# A nanobody on the strand surface of a YopX domain protein

## The binding surface

The nanobody covered a set of β-strands and their adjoining loops on the target, a YopX protein domain-containing protein from Bacillota. Leucine and isoleucine side chains formed a hydrophobic patch on these strands, bordered by several acidic residues, a lysine and an arginine. All structures and effects described here came from computer prediction, not from measurement.

Target sequence: MRMKTGKYYIGDPCYVVEDQNDWIKLLEDTNYFENKNQSYKGQPIYCGGTAYGDGCYESNKGKCYGVDAGLLGIMPVEVIDIPETEAEFLGSIETFDKDFDVEIGKGLFIFGDIIIDTRE

Starting nanobody sequence: QVQLVESGGGLVQAGGSLRLSCVVSGSVDRIIYMGWYRQAPGKQRELVAAITENDATKYVDSVKGRFTISKDNAKKTVYLQMNSLKPEDTADYFCNLEYNDDGWESVWGQGTQVTVSS

Here is the predicted structure of the unmutated complex.
């Protein structure tokens, strides 16, 4: 999946979708993030299930990502429901200076040059 | 159909070096990720190093600065150069391939043993 240059939140989407009704609708619209095409507030997102559900999963950049809904994903900062200054402590805020590729499958998460392997 | 064949393991003294190879056998259009994992007796399998299609890499902290992952796309091969080997590196080393040819597929090799004597 190709994502445009910009600023993104990487982490569990449950931390940045605050309204419970919005959360339930997002789950329904994405078929619990099994759909290949996912959107939130008119913008493309991409989220998927971790191999072992909840936990803390380290990236190749040394960041540990806390997970409480068994999910990790990438969302443009324009659509998250909390300020970036709060979101950066729940996941990471990443700037991509060029268009980049994202891949999620089998508990493996690749967001450009960021690798999170939740199978370990 | 798609298979992985590891080689290069063996017995080596502490401080020594080994180079592991993993060859992809079969038809694969697009490789997303290749990795080396290890499992010592009585322990769970752990990631050692991984490399993506776009050359992003990940290493477990205990091997940083000592191990280097690389690939040769023409030979469909991934390598693990292991330098400054320690007895705690003793394990079975497994190659992993993730690819997506009309569906996401995961493949694991049979493993190659590395034994580091003190």
């Amino acid at each position: 999946m190709r994502m445009k240059t910009g600023k993104y939140y990487i982490g569990d989407p449950c931390y940045v979708v605050e309204d419970q009704n919005d959360w339930i609708k997002l789950l329904e619209d994405t078929n619990y993030f099994e759909n290949k095409n996912q959107s939130y507030k008119g913008q493309p997102i991409y989220c998927g299930g971790t191999a072992y559900g909840d936990g803390c999963y380290e990236s190749n950049k040394g960041k540990c990502y806390g997970v409480d809904a068994g999910l990790l994903g990438i969302m443009p900062v324009e659509v998250i429901d909390i300020p970036e200054t709060e979101a950066e402590f729940l996941g990471s805020i990443e700037t991509f200076d060029k268009d980049f590729d994202v891949e999620i499958g089998k508990g493996l998460f690749i967001f450009g040059d960021i690798i999170i392997d939740t199978r370990e | 159909q798609v298979q992985l064949v590891e080689s290069g393991g063996g017995l080596v003294q502490a401080g020594g070096s080994l180079r592991l190879s993993c060859v992809v056998s079969g038809s694969v259009d697009r490789i997303i990720y290749m990795g080396w994992y290890r499992q010592a007796p009585g322990k769970q399998r752990e990631l050692v190093a991984a490399i993506t299609e776009n050359d992003a890499t990940k290493y477990v902290d205990s091997v940083k600065g000592r191990f280097t992952i690389s690939k040769d796309n023409a030979k469909k091969t991934v390598y693990l150069q292991m330098n400054s080997l320690k007895p705690e590196d003793t394990a079975d080393y497994f190659c992993n391939l993730e690819y997506n040819d009309d569906g996401w597929e995961s493949v694991w090799g049979q493993g190659t043993q590395v034994t580091v004597s003190s």

Residues were numbered sequentially along each chain, not by an antibody scheme. In the starting model, binder Y33 in CDR1 and T52 and A56 in CDR2 covered the patch formed by target L108, I110 and I115. Binder W104 in CDR3 lay along target residues 103 to 106, while binder R30 and E98 formed salt bridges with target E103 and R119, respectively. Each variant was made from, and compared with, the best design up to that point, called the working design.

## The three CDR loops

W104N, in CDR3, gave a far poorer predicted binder. The tryptophan had rested against target E103, I104, G105, K106 and L108, and with asparagine there the nanobody could not be placed reliably. An indole ring offers a broad, flat face that can lie close to the backbone at a glycine. A small polar amide probably could not cover the same surface.

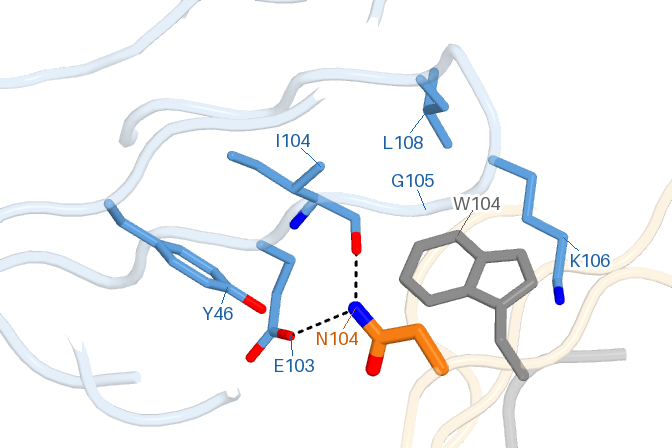
Binder edit W104N, with the old side chain in gray, the new one in orange, and target Y46, E103, I104, G105, K106 and L108 in blue. Only one of the repeated predictions is pictured each time, with dashes for its possible hydrogen bonds; a bond that most other predictions lack is treated as absent in the text.

S106N, also in CDR3, was predicted to be advantageous and entered the working design. The serine had only grazed target K106, and the asparagine was in similarly faint contact with target R119. Elsewhere, binder Y33 exchanged its contact with target I110 for one with I115, binder N54 gained a hydrogen bond to target D101, and binder Y33 and Y37 lost theirs to target D117. The benefit may have come from this resettling, since the new side chain's own contact explained little.

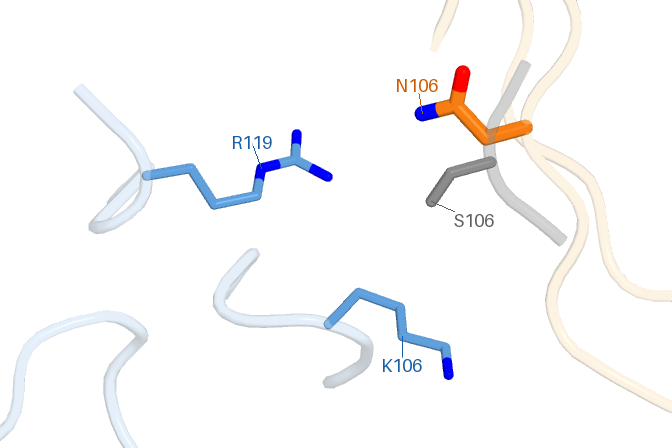
Binder edit S106N beside target K106 and R119.

The CDR1 edit D29E was predicted to be tolerated, with no appreciable change, and was not retained. Neither aspartate nor glutamate made a persistent contact with the target. Adding a methylene group while keeping the charge presumably mattered little at a position outside the interface.

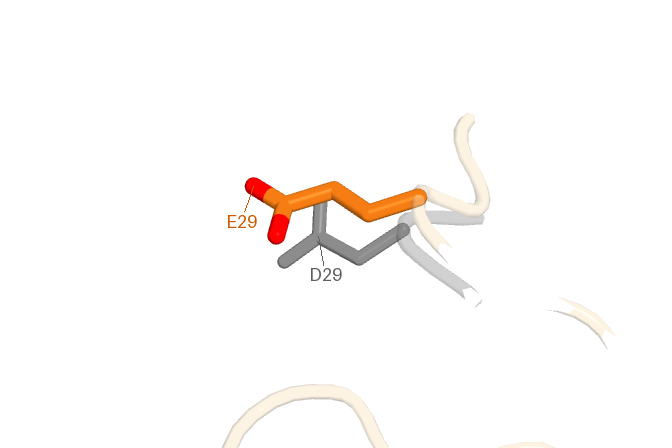
Binder edit D29E, with no target residue near enough to be drawn.

With T52N in CDR2, the nanobody became a much poorer predicted binder. The threonine had sat against target I110 and I115, whereas the variant had no dependable bound arrangement. Threonine carries a methyl group on a compact, branched side chain, which suits a pair of isoleucines. Asparagine probably brought too much polarity to this part of the patch.

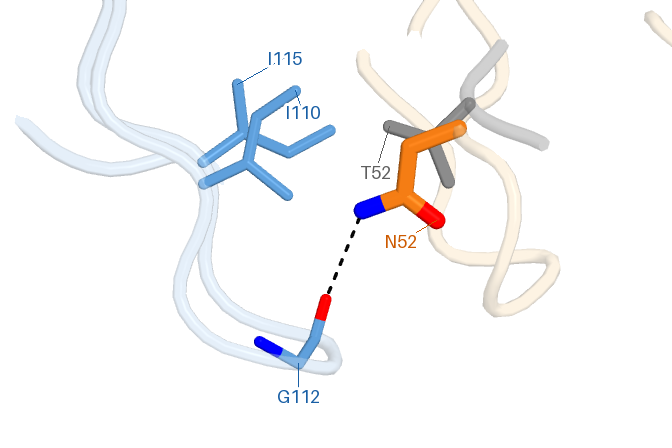
Binder edit T52N with target I110, G112 and I115.

## The hydrophobic patch and its border

Y33G in CDR1 and N54D in CDR2 were together predicted to be severely damaging. In the working design, the tyrosine had covered target L108 and I115, and the asparagine had hydrogen-bonded to target D101. The variant's position on the target was uncertain. Glycine would have left the patch partly bare, and aspartate could have repelled target D101, but the two effects could not be separated.

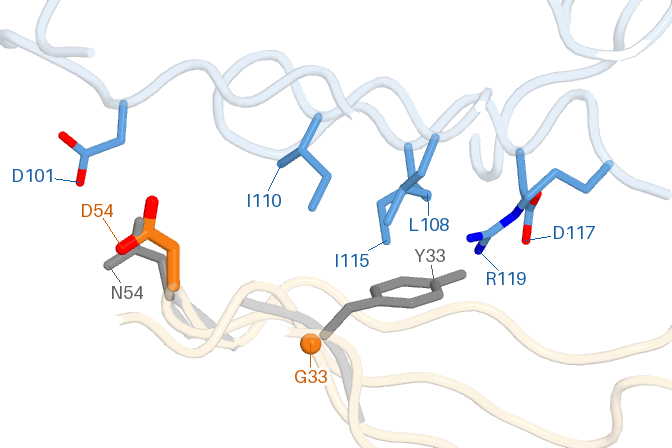
Binder edits Y33G and N54D, with the variant laid onto the earlier design's pose, near target D101, L108, I110, I115, D117 and R119.

E98W, in CDR3, produced a far poorer predicted binder. It removed the glutamate that had paired with target R119, and no trustworthy complex emerged. Tryptophan can stack against arginine, but here it apparently could not stand in for a negative charge, and its bulk may have added to the difficulty.

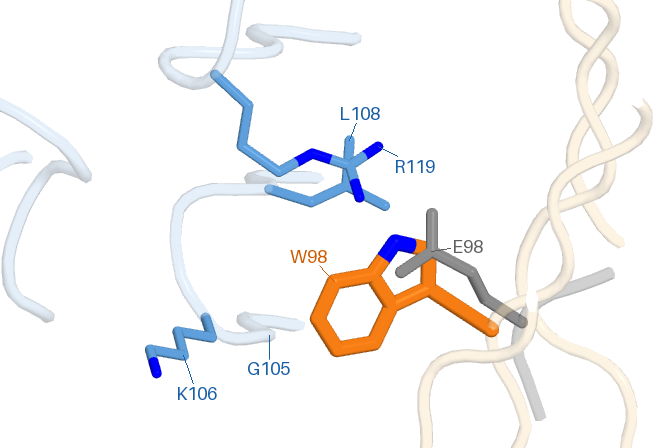
Binder edit E98W among target G105, K106, L108 and R119.

Combining R30H and Y33G in CDR1 was predicted to do great damage. The arginine had formed a salt bridge with target E103, and the tyrosine had lain over target L108 and I115. No new contacts could be assigned with confidence. Histidine is shorter than arginine and mostly uncharged at neutral pH, so the variant plausibly lost both an ion pair and hydrophobic cover, although neither edit was isolated.

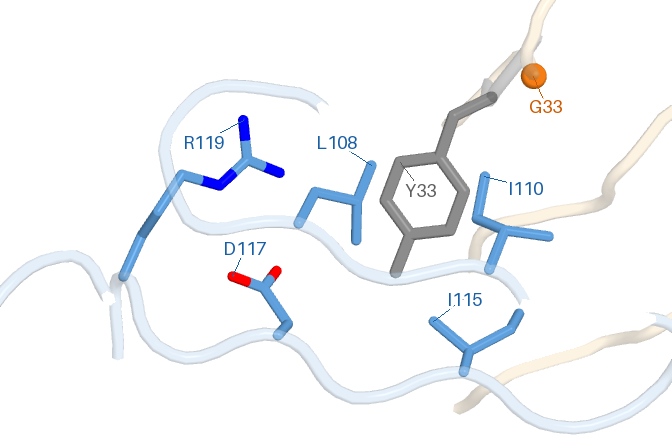
Binder edit Y33G facing target L108, I110, I115, D117 and R119.

The CDR3 variant W104S was a much poorer predicted binder. The tryptophan had spanned target I104, G105, K106 and L108 in the working design, and the serine variant found no well-defined placement. Its agreement with W104N suggested that a small polar side chain could not replace the ring along this stretch.

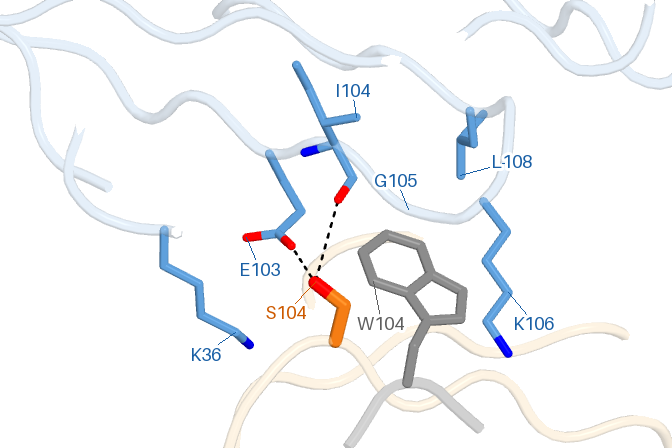
Binder edit W104S with target K36, E103, I104, G105, K106 and L108.

Pairing Y33F in CDR1 with K58S in CDR2 was predicted to be highly damaging. Phenylalanine kept the contact with target L108 but met I110 in place of I115. Serine scarcely reached target N60 and I115, against which the lysine had lain, and binder E53 came close to the similarly charged target E103. The missing tyrosine hydroxyl, the shorter side chain at binder position 58 and this repulsion could each have contributed.

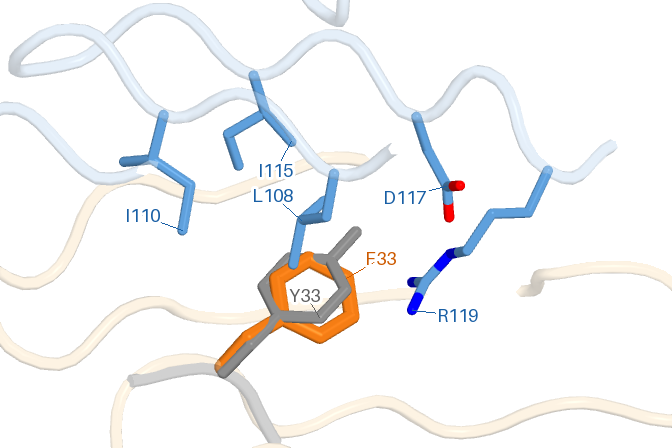
Binder edit Y33F over target L108, I110, I115, D117 and R119.

E98W and W104L, made together in CDR3, yielded a far poorer predicted binder. They replaced both the partner of target R119 and the ring that covered target I104 to K106 and L108, leaving the bound arrangement unresolved. Because E98W alone had already been very damaging in prediction, this variant did not show whether leucine could serve at binder position 104.

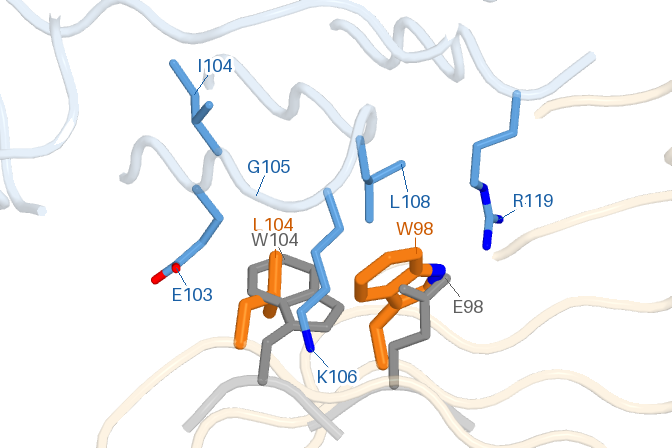
Binder edits W104L and E98W with target E103, I104, G105, K106, L108 and R119.

## The span from target E103 to R119

The CDR1 edits R30K and I31V made a better predicted binder, and both joined S106N in the working design. Lysine preserved the salt bridge that arginine had made with target E103, while neither isoleucine nor valine at binder position 31 touched the target consistently. These unchanged contacts did not explain the gain, which could be credited only to the pair.

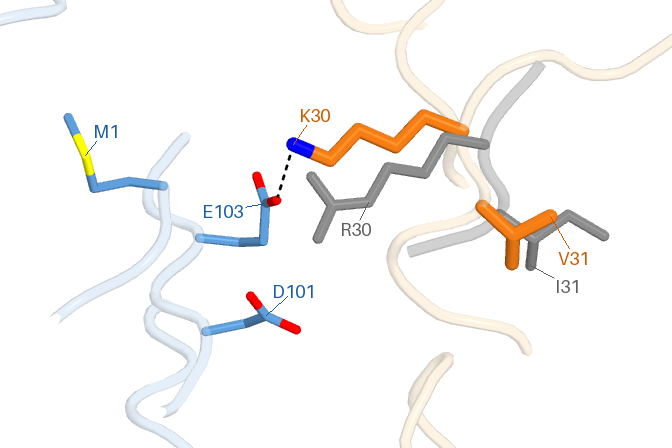
Binder edits R30K and I31V near target M1, D101 and E103.

Y33L, in CDR1, was predicted to be damaging. Tyrosine had reached both target L108 and I115, whereas leucine contacted only L108. Leucine suited the patch in its hydrophobicity, so the cost may have lain in how its particular shape fitted there.

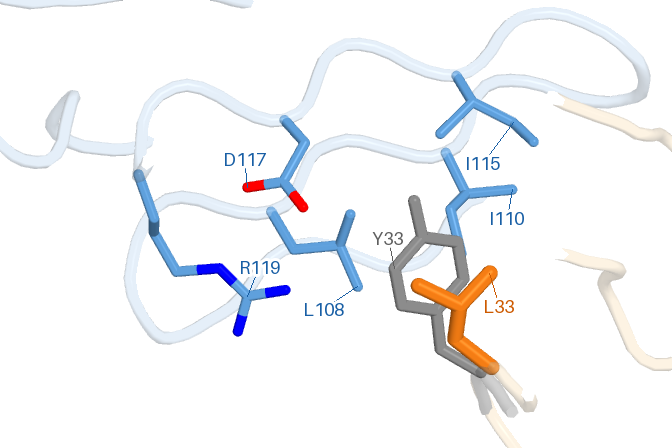
Binder edit Y33L with target L108, I110, I115, D117 and R119.

For E98I in CDR3, the predicted damage was large. Isoleucine could not reproduce the glutamate's salt bridge with target R119, and the nanobody no longer had a reliable position. A hydrophobic residue much smaller than tryptophan had thus also fared badly, pointing to loss of the carboxylate as the likely common cause.

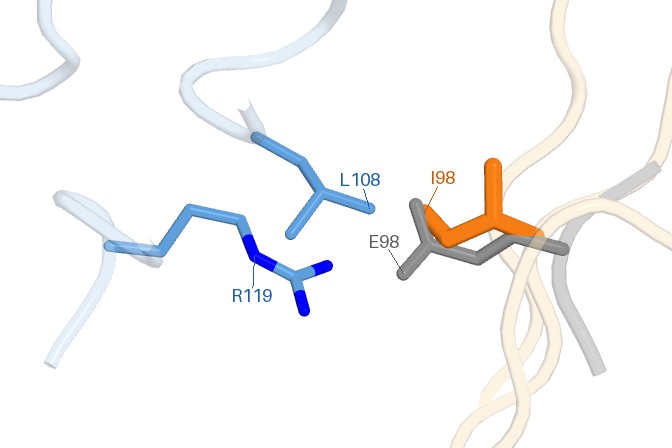
Binder edit E98I beside target L108 and R119.

## CDR2 over target N60 and I115

K58L, in CDR2, gave a better predicted binder and was carried forward. Leucine lay against target N60 and I115, as lysine had. In addition, binder Y33 gained contact with target D117, and binder framework residue L47 gained a backbone hydrogen bond to target E120, although binder D61 approached the like charge of target E58. The site seemed to use mainly the hydrocarbon part of lysine, which leucine could supply without the cost of partly burying a charge. This reading also fitted the weak contact made earlier by serine.

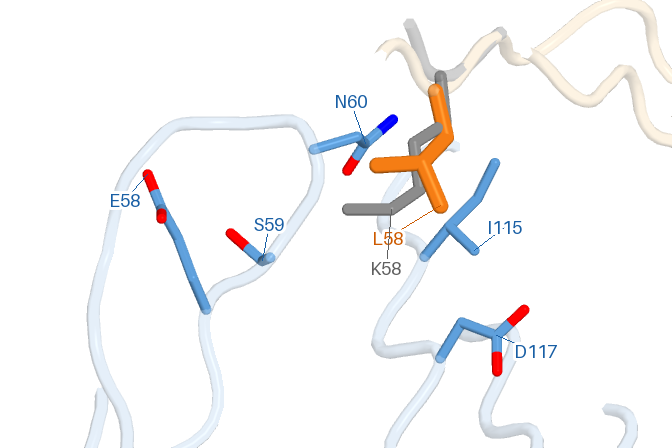
Binder edit K58L with target E58, S59, N60, I115 and D117.

The nearby CDR2 edit A56P was predicted to be strongly damaging. Proline retained the alanine's contacts with target D113 and I115, but the backbone hydrogen bond between binder L47 and target E120 disappeared. The local contacts did not account for so large an effect. Proline restricts backbone geometry and lacks an amide hydrogen, so it may have strained the loop.

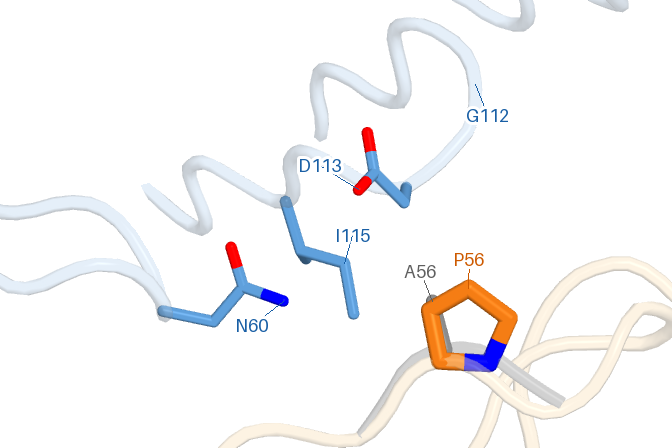
Binder edit A56P next to target N60, G112, D113 and I115.

## The surface around target L108

A variant carrying I32V in CDR1 and E98Q in CDR3 was a far poorer predicted binder. The isoleucine had leaned on target E103 and the glutamate had paired with target R119, but the edited complex was too uncertain to describe. Glutamine keeps nearly the shape of glutamate without its charge, so the result was consistent with a need for an acid at binder position 98. A contribution from I32V could not be excluded.

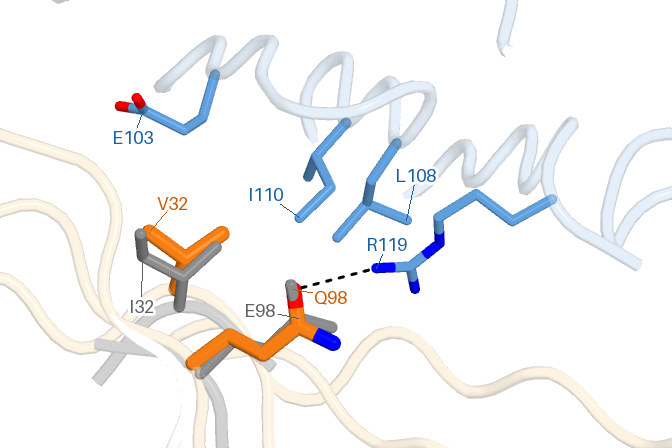
Binder edits I32V and E98Q with target E103, L108, I110 and R119.

Y33I, in CDR1, was predicted to be tolerated but brought no gain, so the working design kept its tyrosine. That tyrosine contacted target L108, I115 and D117 and hydrogen-bonded to D117. Isoleucine touched only target L108, and the bond between binder L47 and target E120 was also lost. The contacts did not explain why this cost so little when leucine, with the same partner, had been damaging. Isoleucine's β-branched shape may have fitted better, but the two edits were also made in different working designs, before and after K58L.

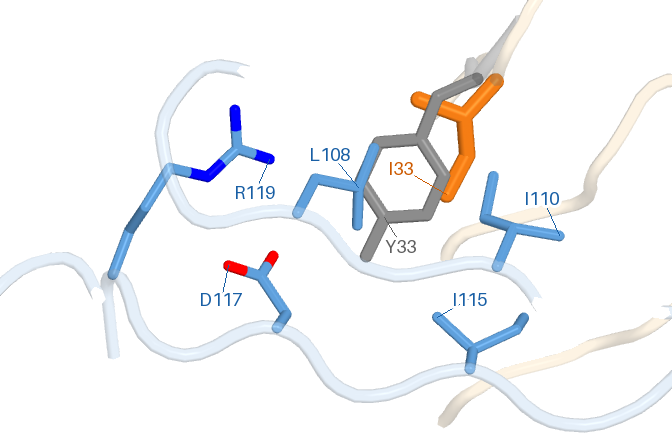
Binder edit Y33I facing target L108, I110, I115, D117 and R119.

At the same position, Y33R resulted in a poorer predicted binder. Arginine kept the contact with target L108, lost that with I115, and formed a salt bridge with target D117 in place of the tyrosine's hydrogen bond. It also brought a positive charge close to target R119. That repulsion, together with the cost of placing a charge beside the hydrophobic patch, probably outweighed the new ion pair.

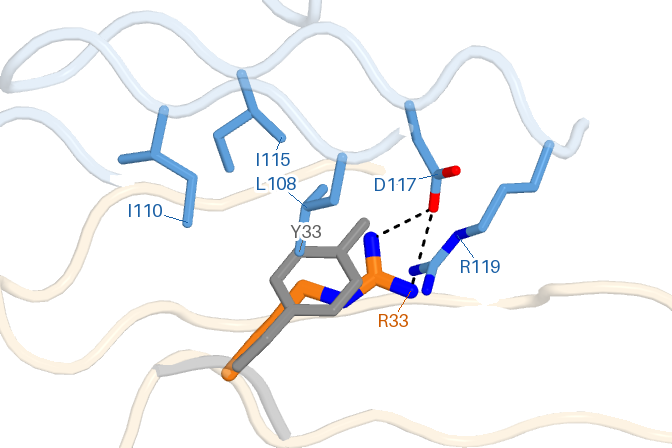
Binder edit Y33R among target L108, I110, I115, D117 and R119.

## The interface as a whole

The best design carried R30K, I31V, K58L and S106N. It was a far better predicted binder than the starting nanobody, and its interface was modelled with confidence.

Final nanobody sequence: QVQLVESGGGLVQAGGSLRLSCVVSGSVDKVIYMGWYRQAPGKQRELVAAITENDATLYVDSVKGRFTISKDNAKKTVYLQMNSLKPEDTADYFCNLEYNDDGWENVWGQGTQVTVSS

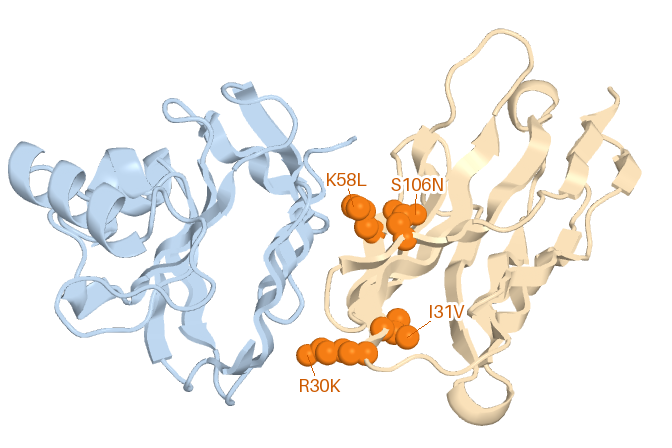
The whole final complex, with the target in pale blue, the binder in pale orange and the side chains that differ from the start as orange spheres.

The predictions favored a binder that covered the hydrophobic strands and matched the charges at their border. The clearest preferences were for a broad aromatic ring at binder position 104, along target I104 to K106 and L108, an acid at binder position 98 opposite target R119, and a compact threonine at binder position 52 against target I110 and I115. Leucine was preferred to lysine at binder position 58, over target N60 and I115. Binder position 33 accepted tyrosine or isoleucine against target L108. At the margins, the predictions favored asparagine at binder position 106 and the binder pair K30 and V31, which kept a positive charge facing target E103.

The binder changes they disfavored were small polar residues at 104, hydrophobic replacements for the acid at 98, asparagine at 52, proline at 56, and leucine or arginine at 33. Glycine at 33, serine at 58 and glutamine at 98 were also suspect, although each appeared only alongside another edit.